Mutations in an antibody Fv modelled against a Sphingobacteriaceae helix-turn-helix protein

An arginine at the end of a helix lay at the centre of the binding site, with other basic residues around it. The target was an HTH cro/C1-type domain-containing protein from Sphingobacteriaceae, possibly represented by a single domain, and the binder was an antibody Fv. All structures and binding outcomes were computed, and none was measured.

Target sequence: MSKDRKHKRNEHGINVLSKNIRKHRKLKGWTIQQLADKLDLDYSQISRMERGIVNSNVSIIFNIANILEIKAKELLDEDDV

Starting Fv: VH: EVQLVESGGGLIQPGGSLRLSCVVSGFTVSSYVISWIRQAPGKGLEWVSVILTGGSTFYADSVKGRFTISRDSSQNTLYLQMNSLRAEDTAVYYCARLYDNPPAWGQGTLVTVSS VL: DIQMTQSPSPLSASVGDRVTITCQASQDIDDFLNWYQQKPGKAPKLLIHDATSLQAGVPSRFSGSGSGTDFTFTISSLQPEDIATYYCQQEFGARTTFGGGTKVEIK

Predicted structure:
């Protein structure tokens, strides 16, 4: 699965995830630092995800959904994001 | 202490090539998002290129196809290979660790493209 | 790319004046907006991150507000050392962009 950057990244999917993480974090009333702490991650890791520059793996998607107390499908919801 | 030091700037004729280097210290070059930002004399800041932690690269339309960003983790160094240089590429080139707090900037290296 | 439209440019004001600079993004960037100060011959210095948060060590006369597409940077009482060019910078997505800059001068 090791390919150049163009074959490894789905920019649409990354943007969908980034917007949904930010949306649901804000709905919880949490800061980025608070979400990072709950996931045992650094502020920068969450900040980069929400800024649409991280190609997150499936495990992190489900871990975030669990912390937010939502279904993983809600992080992948392609509404007007 | 986080530091970024650019080098490799100079005077070059149009159509020429130049490679800029950015030696970083205080962090591992591959673990952070590092960008090239340029500033033409008397003008504003312009993003040029970025390399993400996963190795994906992006370029401003004005340089795409001519410039290549890369890194060498063994030397903790970021590079910008600039080919087919044009007068409008004349600028101070900064490397910067962005998408982080605090951000970090180098001092810049001047590239002058002139006949 | 996300276009950042910054105004005014340039700006002249007196010491003690309230200075306001605005920045408009061509699309919603939430609060991923930074404000930088740059003095001649120097690299840019971050003043405000994430639209409203004051960077450590930055004087409290600097502030930022806004979200979405419309952002404002304010110097509550202009000081002589605030002569500089100010830039907004968006960090939504891999392709960061800067506003055109606002040169602030003392008249």
């Amino acid at each position: 699965m090791s390919k150049d950057r163009k074959h490894k990244r789905n920019e649409h999917g990354i943007n969908v995830l980034s917007k949904n993480i930010r949306k649901h974090r804000k709905l919880k009333g949490w800061t980025i630092q608070q979400l990072a702490d709950k996931l045992d991650l650094d502020y920068s890791q969450i900040s980069r995800m929400e800024r649409g520059i991280v190609n997150s793996n499936v495990s992190i998607i489900f871990n975030i959904a669990n912390i937010l107390e939502i279904k993983a499908k809600e992080l992948l919801d392609e509404d007007d994001v | 202490e986080v530091q970024l030091v650019e080098s490799g700037g100079g005077l070059i004729q149009p159509g020429g090539s130049l490679r800029l280097s950015c030696v970083v210290s205080g962090f591992t070059v591959s673990s952070y998002v590092i960008s090239w930002i340029r500033q033409a004399p008397g003008k504003g800041l312009e993003w040029v290129s970025v390399i993400l932690t996963g190795g994906s690269t992006f370029y401003a339309d004005s340089v795409k196809g001519r410039f290549t960003i890369s890194r060498d983790s063994s030397q903790n160094t970021l590079y910008l290979q600039m080919n087919s240089l044009r007068a409008e590429d004349t600028a101070v080139y900064y490397c910067a660790r962005l998408y982080d707090n605090p951000p970090a900037w180098g001092q810049g290296t001047l590239v002058t493209v002139s006949s | 790319d996300i276009q950042m439209t910054q105004s005014p440019s340039p700006l002249s004001a007196s010491v003690g004046d309230r200075v306001t600079i605005t920045c408009q993004a061509s699309q919603d960037i939430d609060d991923f907006l930074n404000w930088y100060q740059q003095k001649p011959g120097k690299a840019p210095k971050l003043l405000i991150h994430d639209a409203t948060s004051l960077q450590a060590g930055v004087p409290s006369r600097f502030s930022g507000s806004g979200s979405g597409t419309d952002f404002t940077f304010t110097i509550s009482s202009l000081q002589p050392e605030d002569i500089a060019t100010y830039y907004c910078q968006q960090e939504f997505g891999a392709r960061t962009t800067f506003g055109g800059g606002t040169k602030v001068e003392i008249k």

Residues are numbered sequentially along each chain, and binder residues are marked VH or VL. In the starting model, the central arginine, target R51, formed salt bridges with VL D50 and E91 and lay against VL F32. VH D100 paired with target R48, and VH L52 and Y99 rested on target I53. Each mutant was built from and compared with the reference, the best design up to that point.

The first mutant combined VH L52F and F58A in CDR-H2, where the leucine had touched target I53 and the phenylalanine target E11. Predicted recognition of the target was poorer than in the reference. No reliable bound arrangement emerged. Enlarging one hydrophobic side chain while truncating its neighbour may have spoiled the fit.

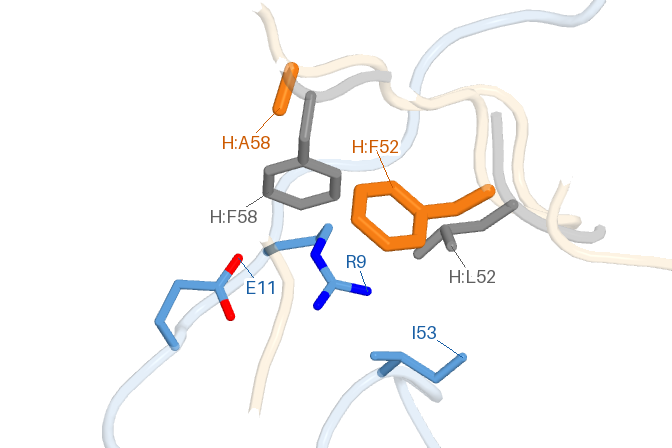
VH L52F and F58A near target R9, E11 and I53, with old side chains in gray, new ones in orange and target residues in blue, as in all close-ups. Each close-up shows one of several predicted models, with close polar atoms joined by dashes; the description keeps to bonds found in a majority of the models.

VH L52V was paired with VL D30E. VH L52 lay against target I53, and VL D30, in CDR-L1, formed salt bridges with target R22 and K26. The binder's modelled hold was much weaker, and its placement was uncertain. Both mutations preserved chemical character, which suggested that side-chain length or shape mattered at one or both positions.

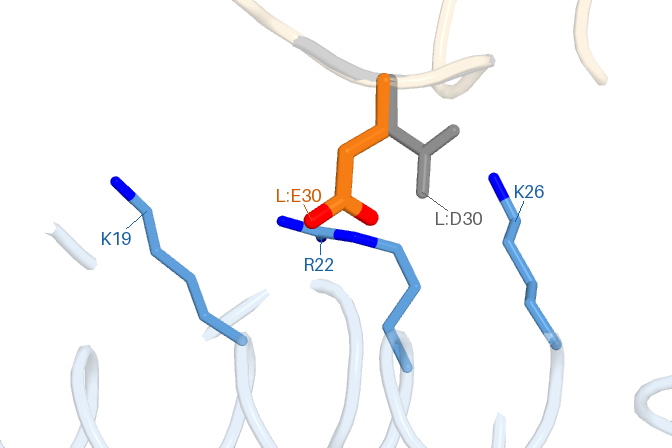
VL D30E near target K19, R22 and K26, with the mutant laid onto the earlier design's pose.

VL F32E and G93D altered a ring that lay against target R22, E50 and R51 and a CDR-L3 glycine whose backbone hydrogen-bonded to that of R51. The predictions indicated that the pair may render the binder far less potent at binding the target. The complex could not be modelled with confidence. Although the site was basic, a carboxylate at VL 32 would lack the ring's flat surface and might be repelled by target E50.

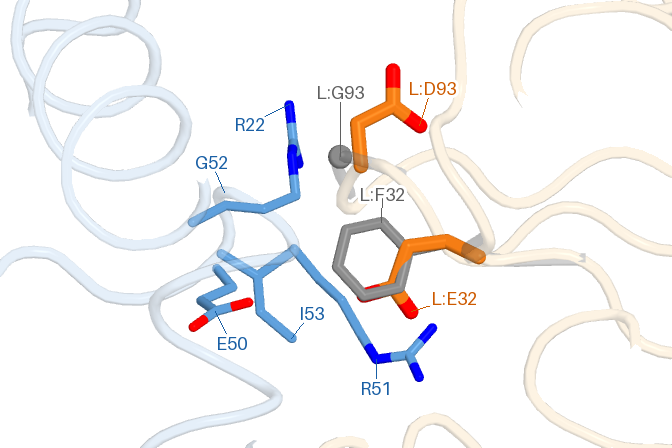
VL F32E and G93D near target R22, E50, R51, G52 and I53, superposed on the earlier pose.

VH S31G and VL D31G removed side chains that only grazed target R48 and K26, respectively. Predicted binding held about steady, and the reference was retained. VH G31 still brushed R48, while VL G31 made no persistent contact. Neither original side chain seemed to contribute much in this background.

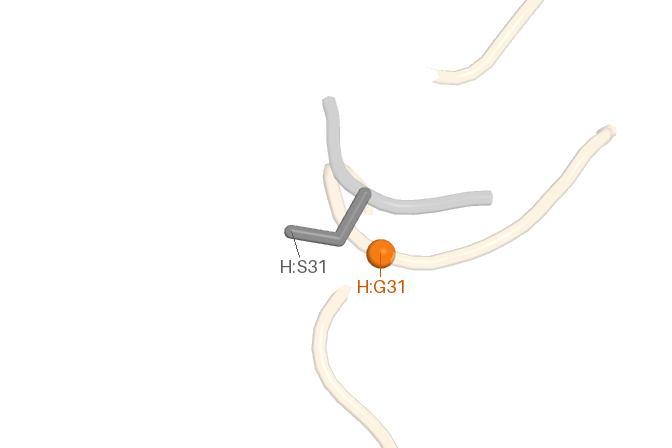
VH S31G, with no target residue close enough to be drawn.

The binder was next altered by VH S56A and F58M, at a serine marginally touching target R9 and the ring beside target E11. Its predicted grip was loosened. No dependable model of the complex resulted. Flexible methionine may have been a poor substitute for the ring, although loss of the serine hydroxyl could also have contributed.

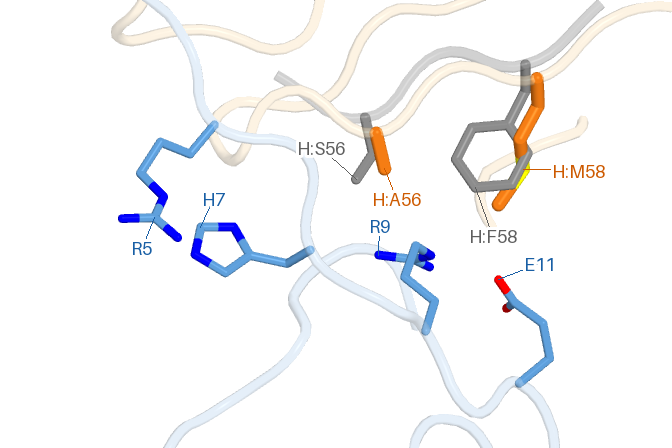
VH F58M and S56A near target R5, H7, R9 and E11.

VH S31L and L52R replaced the serine at the edge of target R48 and the leucine against target I53. Computed recognition was poorer than in the reference, and the binding mode was unresolved. Arginine would bring positive charge to a hydrophobic contact on an already basic surface, a plausible cost that could not be separated from the effect of VH S31L.

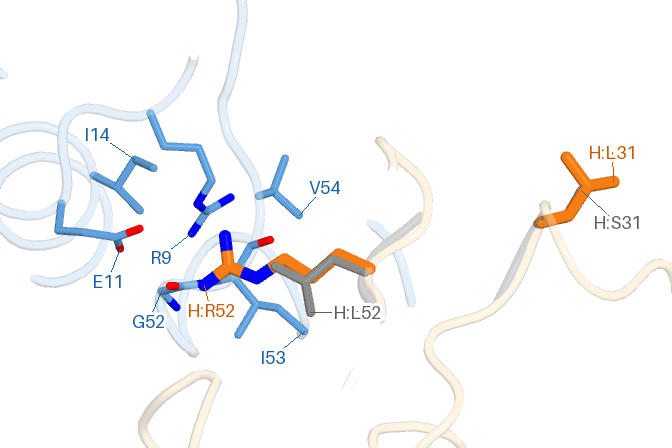
VH L52R and S31L near target R9, E11, I14, G52, I53 and V54, overlaid on the earlier pose.

VL F92Y and G93R changed adjacent CDR-L3 residues, which had contacted target K19 and the backbone of target R51. The modelled hold was stronger, and this mutant became the reference. VL R93 hydrogen-bonded to target N15, S18 and the R51 backbone and lay along R51 and G52. VL Y92 only lightly touched target N15, K19 and R51. The arginine's reach and hydrogen-bond donors offered the likelier explanation, though the mutations were made together.

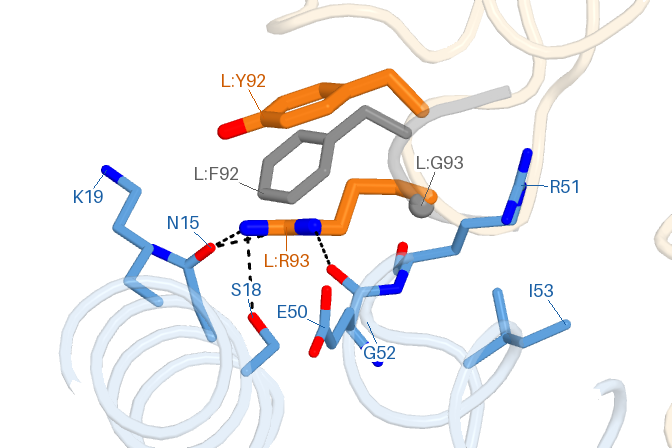
VL G93R and F92Y near target N15, S18, K19, E50, R51, G52 and I53.

VH F58D was combined with VL D30Y. In the new reference, VH F58 rested on target R9, and VL D30 still paired with target R22 and K26. The computed result suggested a far less potent binder, with no trustworthy placement on the target. Tyrosine could not supply the aspartate's salt bridges, and an acid near R9 apparently offered no adequate compensation.

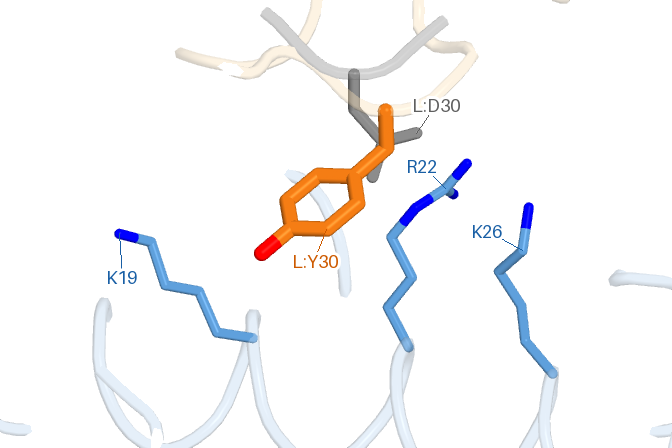
VL D30Y near target K19, R22 and K26.

VH S56E and VL R93I replaced a serine that skimmed target H7 and R9 and the arginine bonded to target N15, S18 and R51. Predicted binding deteriorated sharply. The models did not settle on a bound structure. Isoleucine cannot form side-chain hydrogen bonds, and its branched shape may have suited this polar spot poorly, although VH S56E was not tested alone.

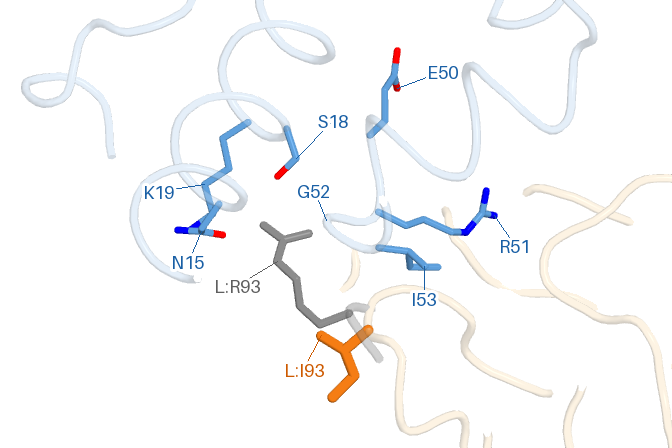
VL R93I near target N15, S18, K19, E50, R51, G52 and I53.

VH F58E and VL F32Q exchanged two rings for polar side chains, the first ring having met target R9 and the second target R22, E50 and R51. The modelled grip was greatly loosened, and no credible complex was obtained. Neutral glutamine did not rescue VL 32 in this pairing, consistent with a need for aromatic surface against the target's arginines at one or both positions.

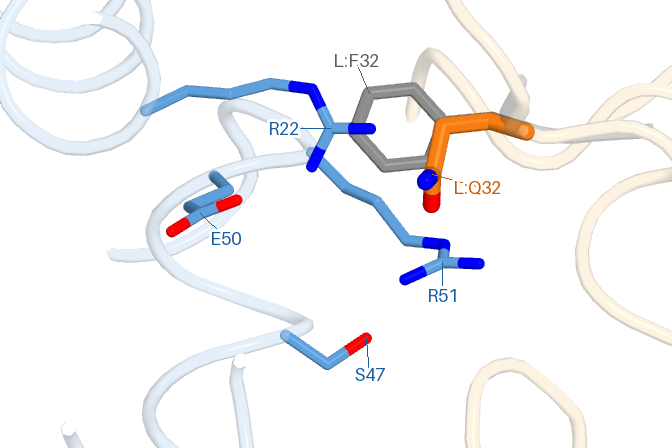
VL F32Q near target R22, S47, E50 and R51, laid onto the earlier pose.

VH Y32I accompanied VL D50N. The tyrosine had slight contact with target R48, while the CDR-L2 aspartate hydrogen-bonded to target Y43 and formed a salt bridge with R51. Predicted recognition was about equal to that of the reference, which stayed in place. VL N50 hydrogen-bonded to both Y43 and R51, and VH I32 had no lasting contact. VH Y99 and VL R93 no longer lay against R51, and R93 came near the like charge of target K19. Hydrogen bonding thus seemed sufficient at VL 50, perhaps because VL E91 still supplied a countercharge to R51.

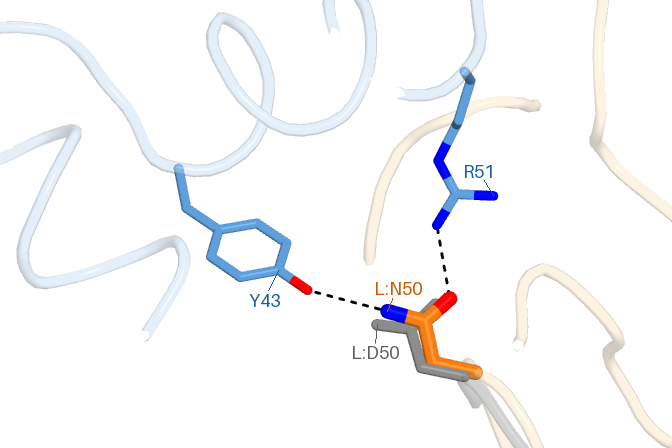
VL D50N near target Y43 and R51.

VL D30E and D31P altered neighbouring aspartates, both paired with target R22 in this reference, with D30 also reaching K26. The binder's computed hold was much weaker. Its position on the target was indeterminate. Proline removed a charge and may have distorted CDR-L1, but VL D30E had now appeared in two strongly disfavoured mutants and was also suspect.

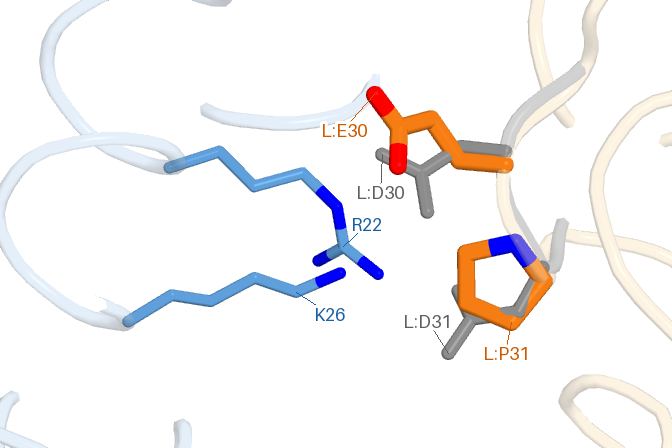
VL D30E and D31P near target R22 and K26, superposed on the earlier pose.

VL S53T changed a residue with no regular target contact, and VL R93G removed the side chain that engaged target N15, S18, R51 and G52. According to the predictions, the pair may make the binder less potent. VL G93 kept only a backbone hydrogen bond to R51, and VL T53 remained away from the target. Because VL Y92 was still present, this supported the inference that the arginine accounted for much of the earlier gain.

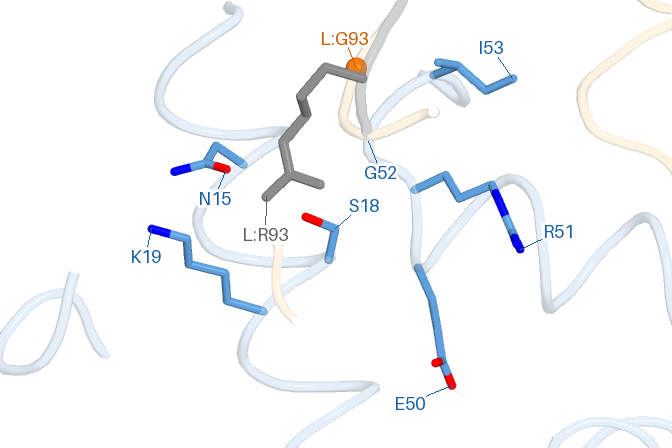
VL R93G near target N15, S18, K19, E50, R51, G52 and I53.

VH Y32W and VL A94I enlarged residues that had only fringe contacts, with target R48 and I53 respectively. Predicted binding deteriorated markedly, leaving no well-defined complex. Those light contacts did not explain so large an effect, but there may have been little room for added bulk.

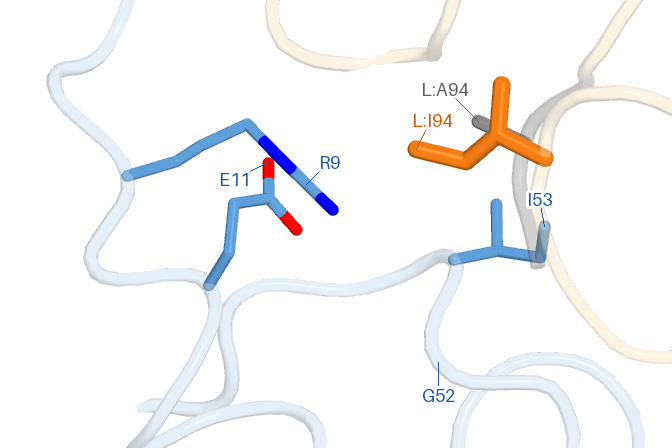
VL A94I near target R9, E11, G52 and I53.

The binder was then altered by VH F58P and VL D31Y, at the ring against target R9 and the aspartate paired with target R22. Its computed grip was greatly loosened. No bound orientation was well supported. Since glycine had earlier been tolerated at VL 31, tyrosine's bulk or proline's backbone constraint seemed a likelier cause than the lost charge alone.

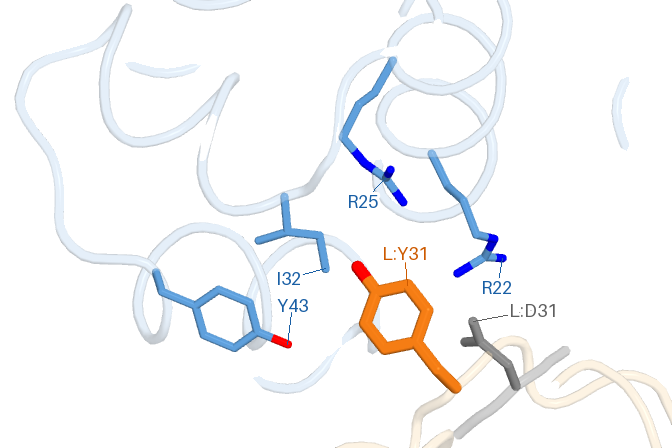
VL D31Y near target R22, R25, I32 and Y43.

VL F32L and A94L placed leucines at the ring contacting target R22, E50 and R51 and at the alanine bordering target I53. Modelled recognition was far poorer than in the reference, and the docking was unreliable. Hydrophobicity alone may have been insufficient at VL 32, or a larger residue may again have crowded VL 94.

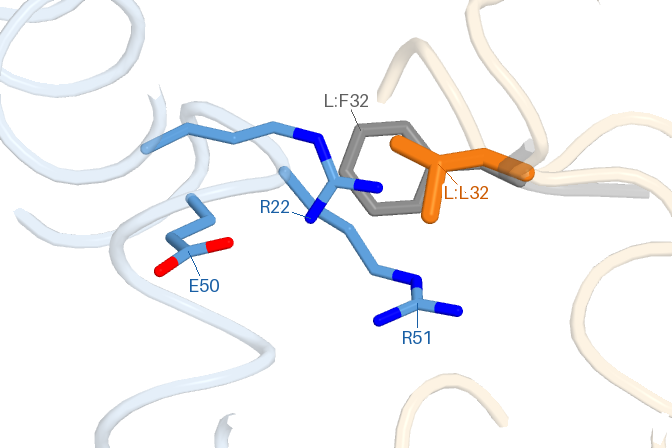
VL F32L near target R22, E50 and R51, overlaid on the earlier pose.

VH T57E and VL D31E introduced glutamates at a CDR-H2 threonine without consistent target contact and at the aspartate paired with target R22. The predicted hold was stronger, and the mutant became the reference. VH E57 formed salt bridges with target K3 and K6, and VL E31 reached both target R22 and K26. VH G54 gained a backbone hydrogen bond to target H7 and VH D72 met target M1, while VL R93 approached the like-charged K19. Long acidic side chains probably suited the lysines at the rim, though the share of each mutation was unknown.

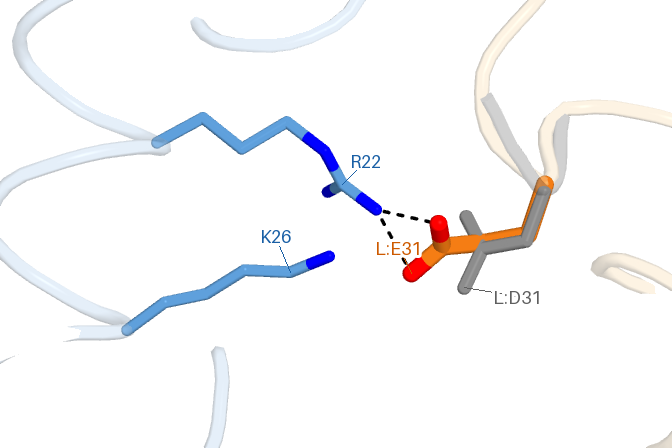
VL D31E near target R22 and K26.

VH Y32K and N101Q replaced residues in faint contact with target R48 and S44, respectively. The computed result suggested a more potent binder, and both mutations were kept. VH Q101, in CDR-H3, lay against target Y43 and hydrogen-bonded through its backbone to S44. VH K32 sat near the like charge of R48, and the contacts of VH E57 with target K6 and VH D72 with target M1 were lost. The longer glutamine was the more plausible source of the gain, as the contacts showed no benefit from the lysine.

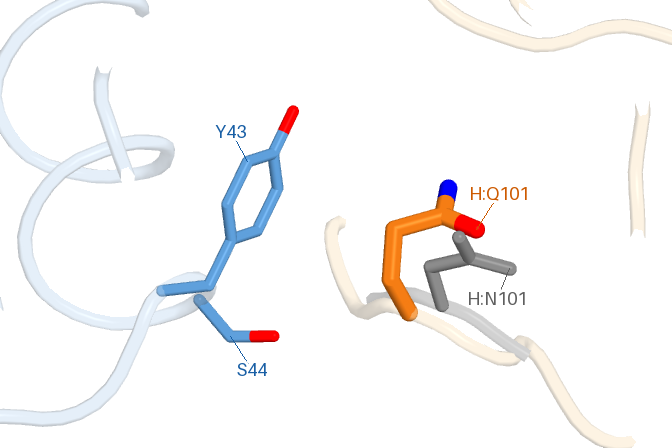
VH N101Q near target Y43 and S44.

This last mutant was the best overall, with a confidently modelled interface and predicted binding far better than that of the starting Fv. It carried VH Y32K, T57E and N101Q and VL D31E, F92Y and G93R.

Final Fv: VH: EVQLVESGGGLIQPGGSLRLSCVVSGFTVSSKVISWIRQAPGKGLEWVSVILTGGSEFYADSVKGRFTISRDSSQNTLYLQMNSLRAEDTAVYYCARLYDQPPAWGQGTLVTVSS VL: DIQMTQSPSPLSASVGDRVTITCQASQDIDEFLNWYQQKPGKAPKLLIHDATSLQAGVPSRFSGSGSGTDFTFTISSLQPEDIATYYCQQEYRARTTFGGGTKVEIK

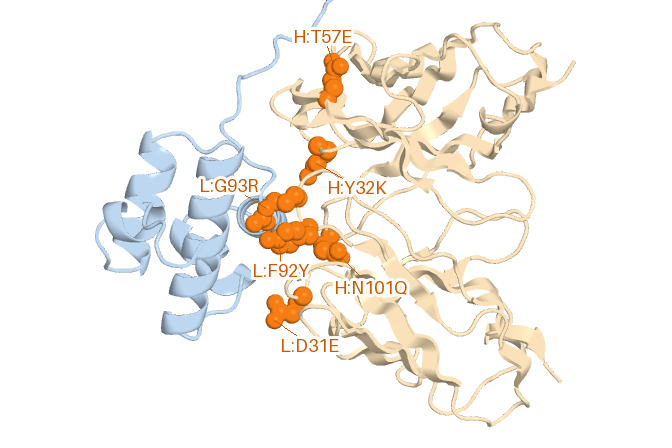
The final complex, with the target in pale blue, the binder in pale orange and side chains that differ from the start as orange spheres.

Overall, the predictions favoured a binder that surrounded target R51 with an aromatic ring at VL 32, a hydrogen-bonding residue at VL 50 and an arginine at VL 93 reaching target N15 and the R51 backbone. They favoured aspartate at VL 30 and glutamate at VL 31 opposite target R22 and K26, leucine at VH 52 against target I53, and glutamine at VH 101 beside target Y43 and S44. VL E91, VH Y99 and VH D100 engaged target R51 and R48 but were never varied. Glutamate at VH 57 was part of a favoured pair, although it was not a main contact in the final model.

The predictions argued against replacing VL F32, VL D30, VL R93, VH L52 or VH F58, enlarging VL A94, or introducing proline into the contact loops, with the caveat that every mutation was tested alongside another. On this basic surface, added acids were favoured at the rim, but not where they displaced an aromatic ring.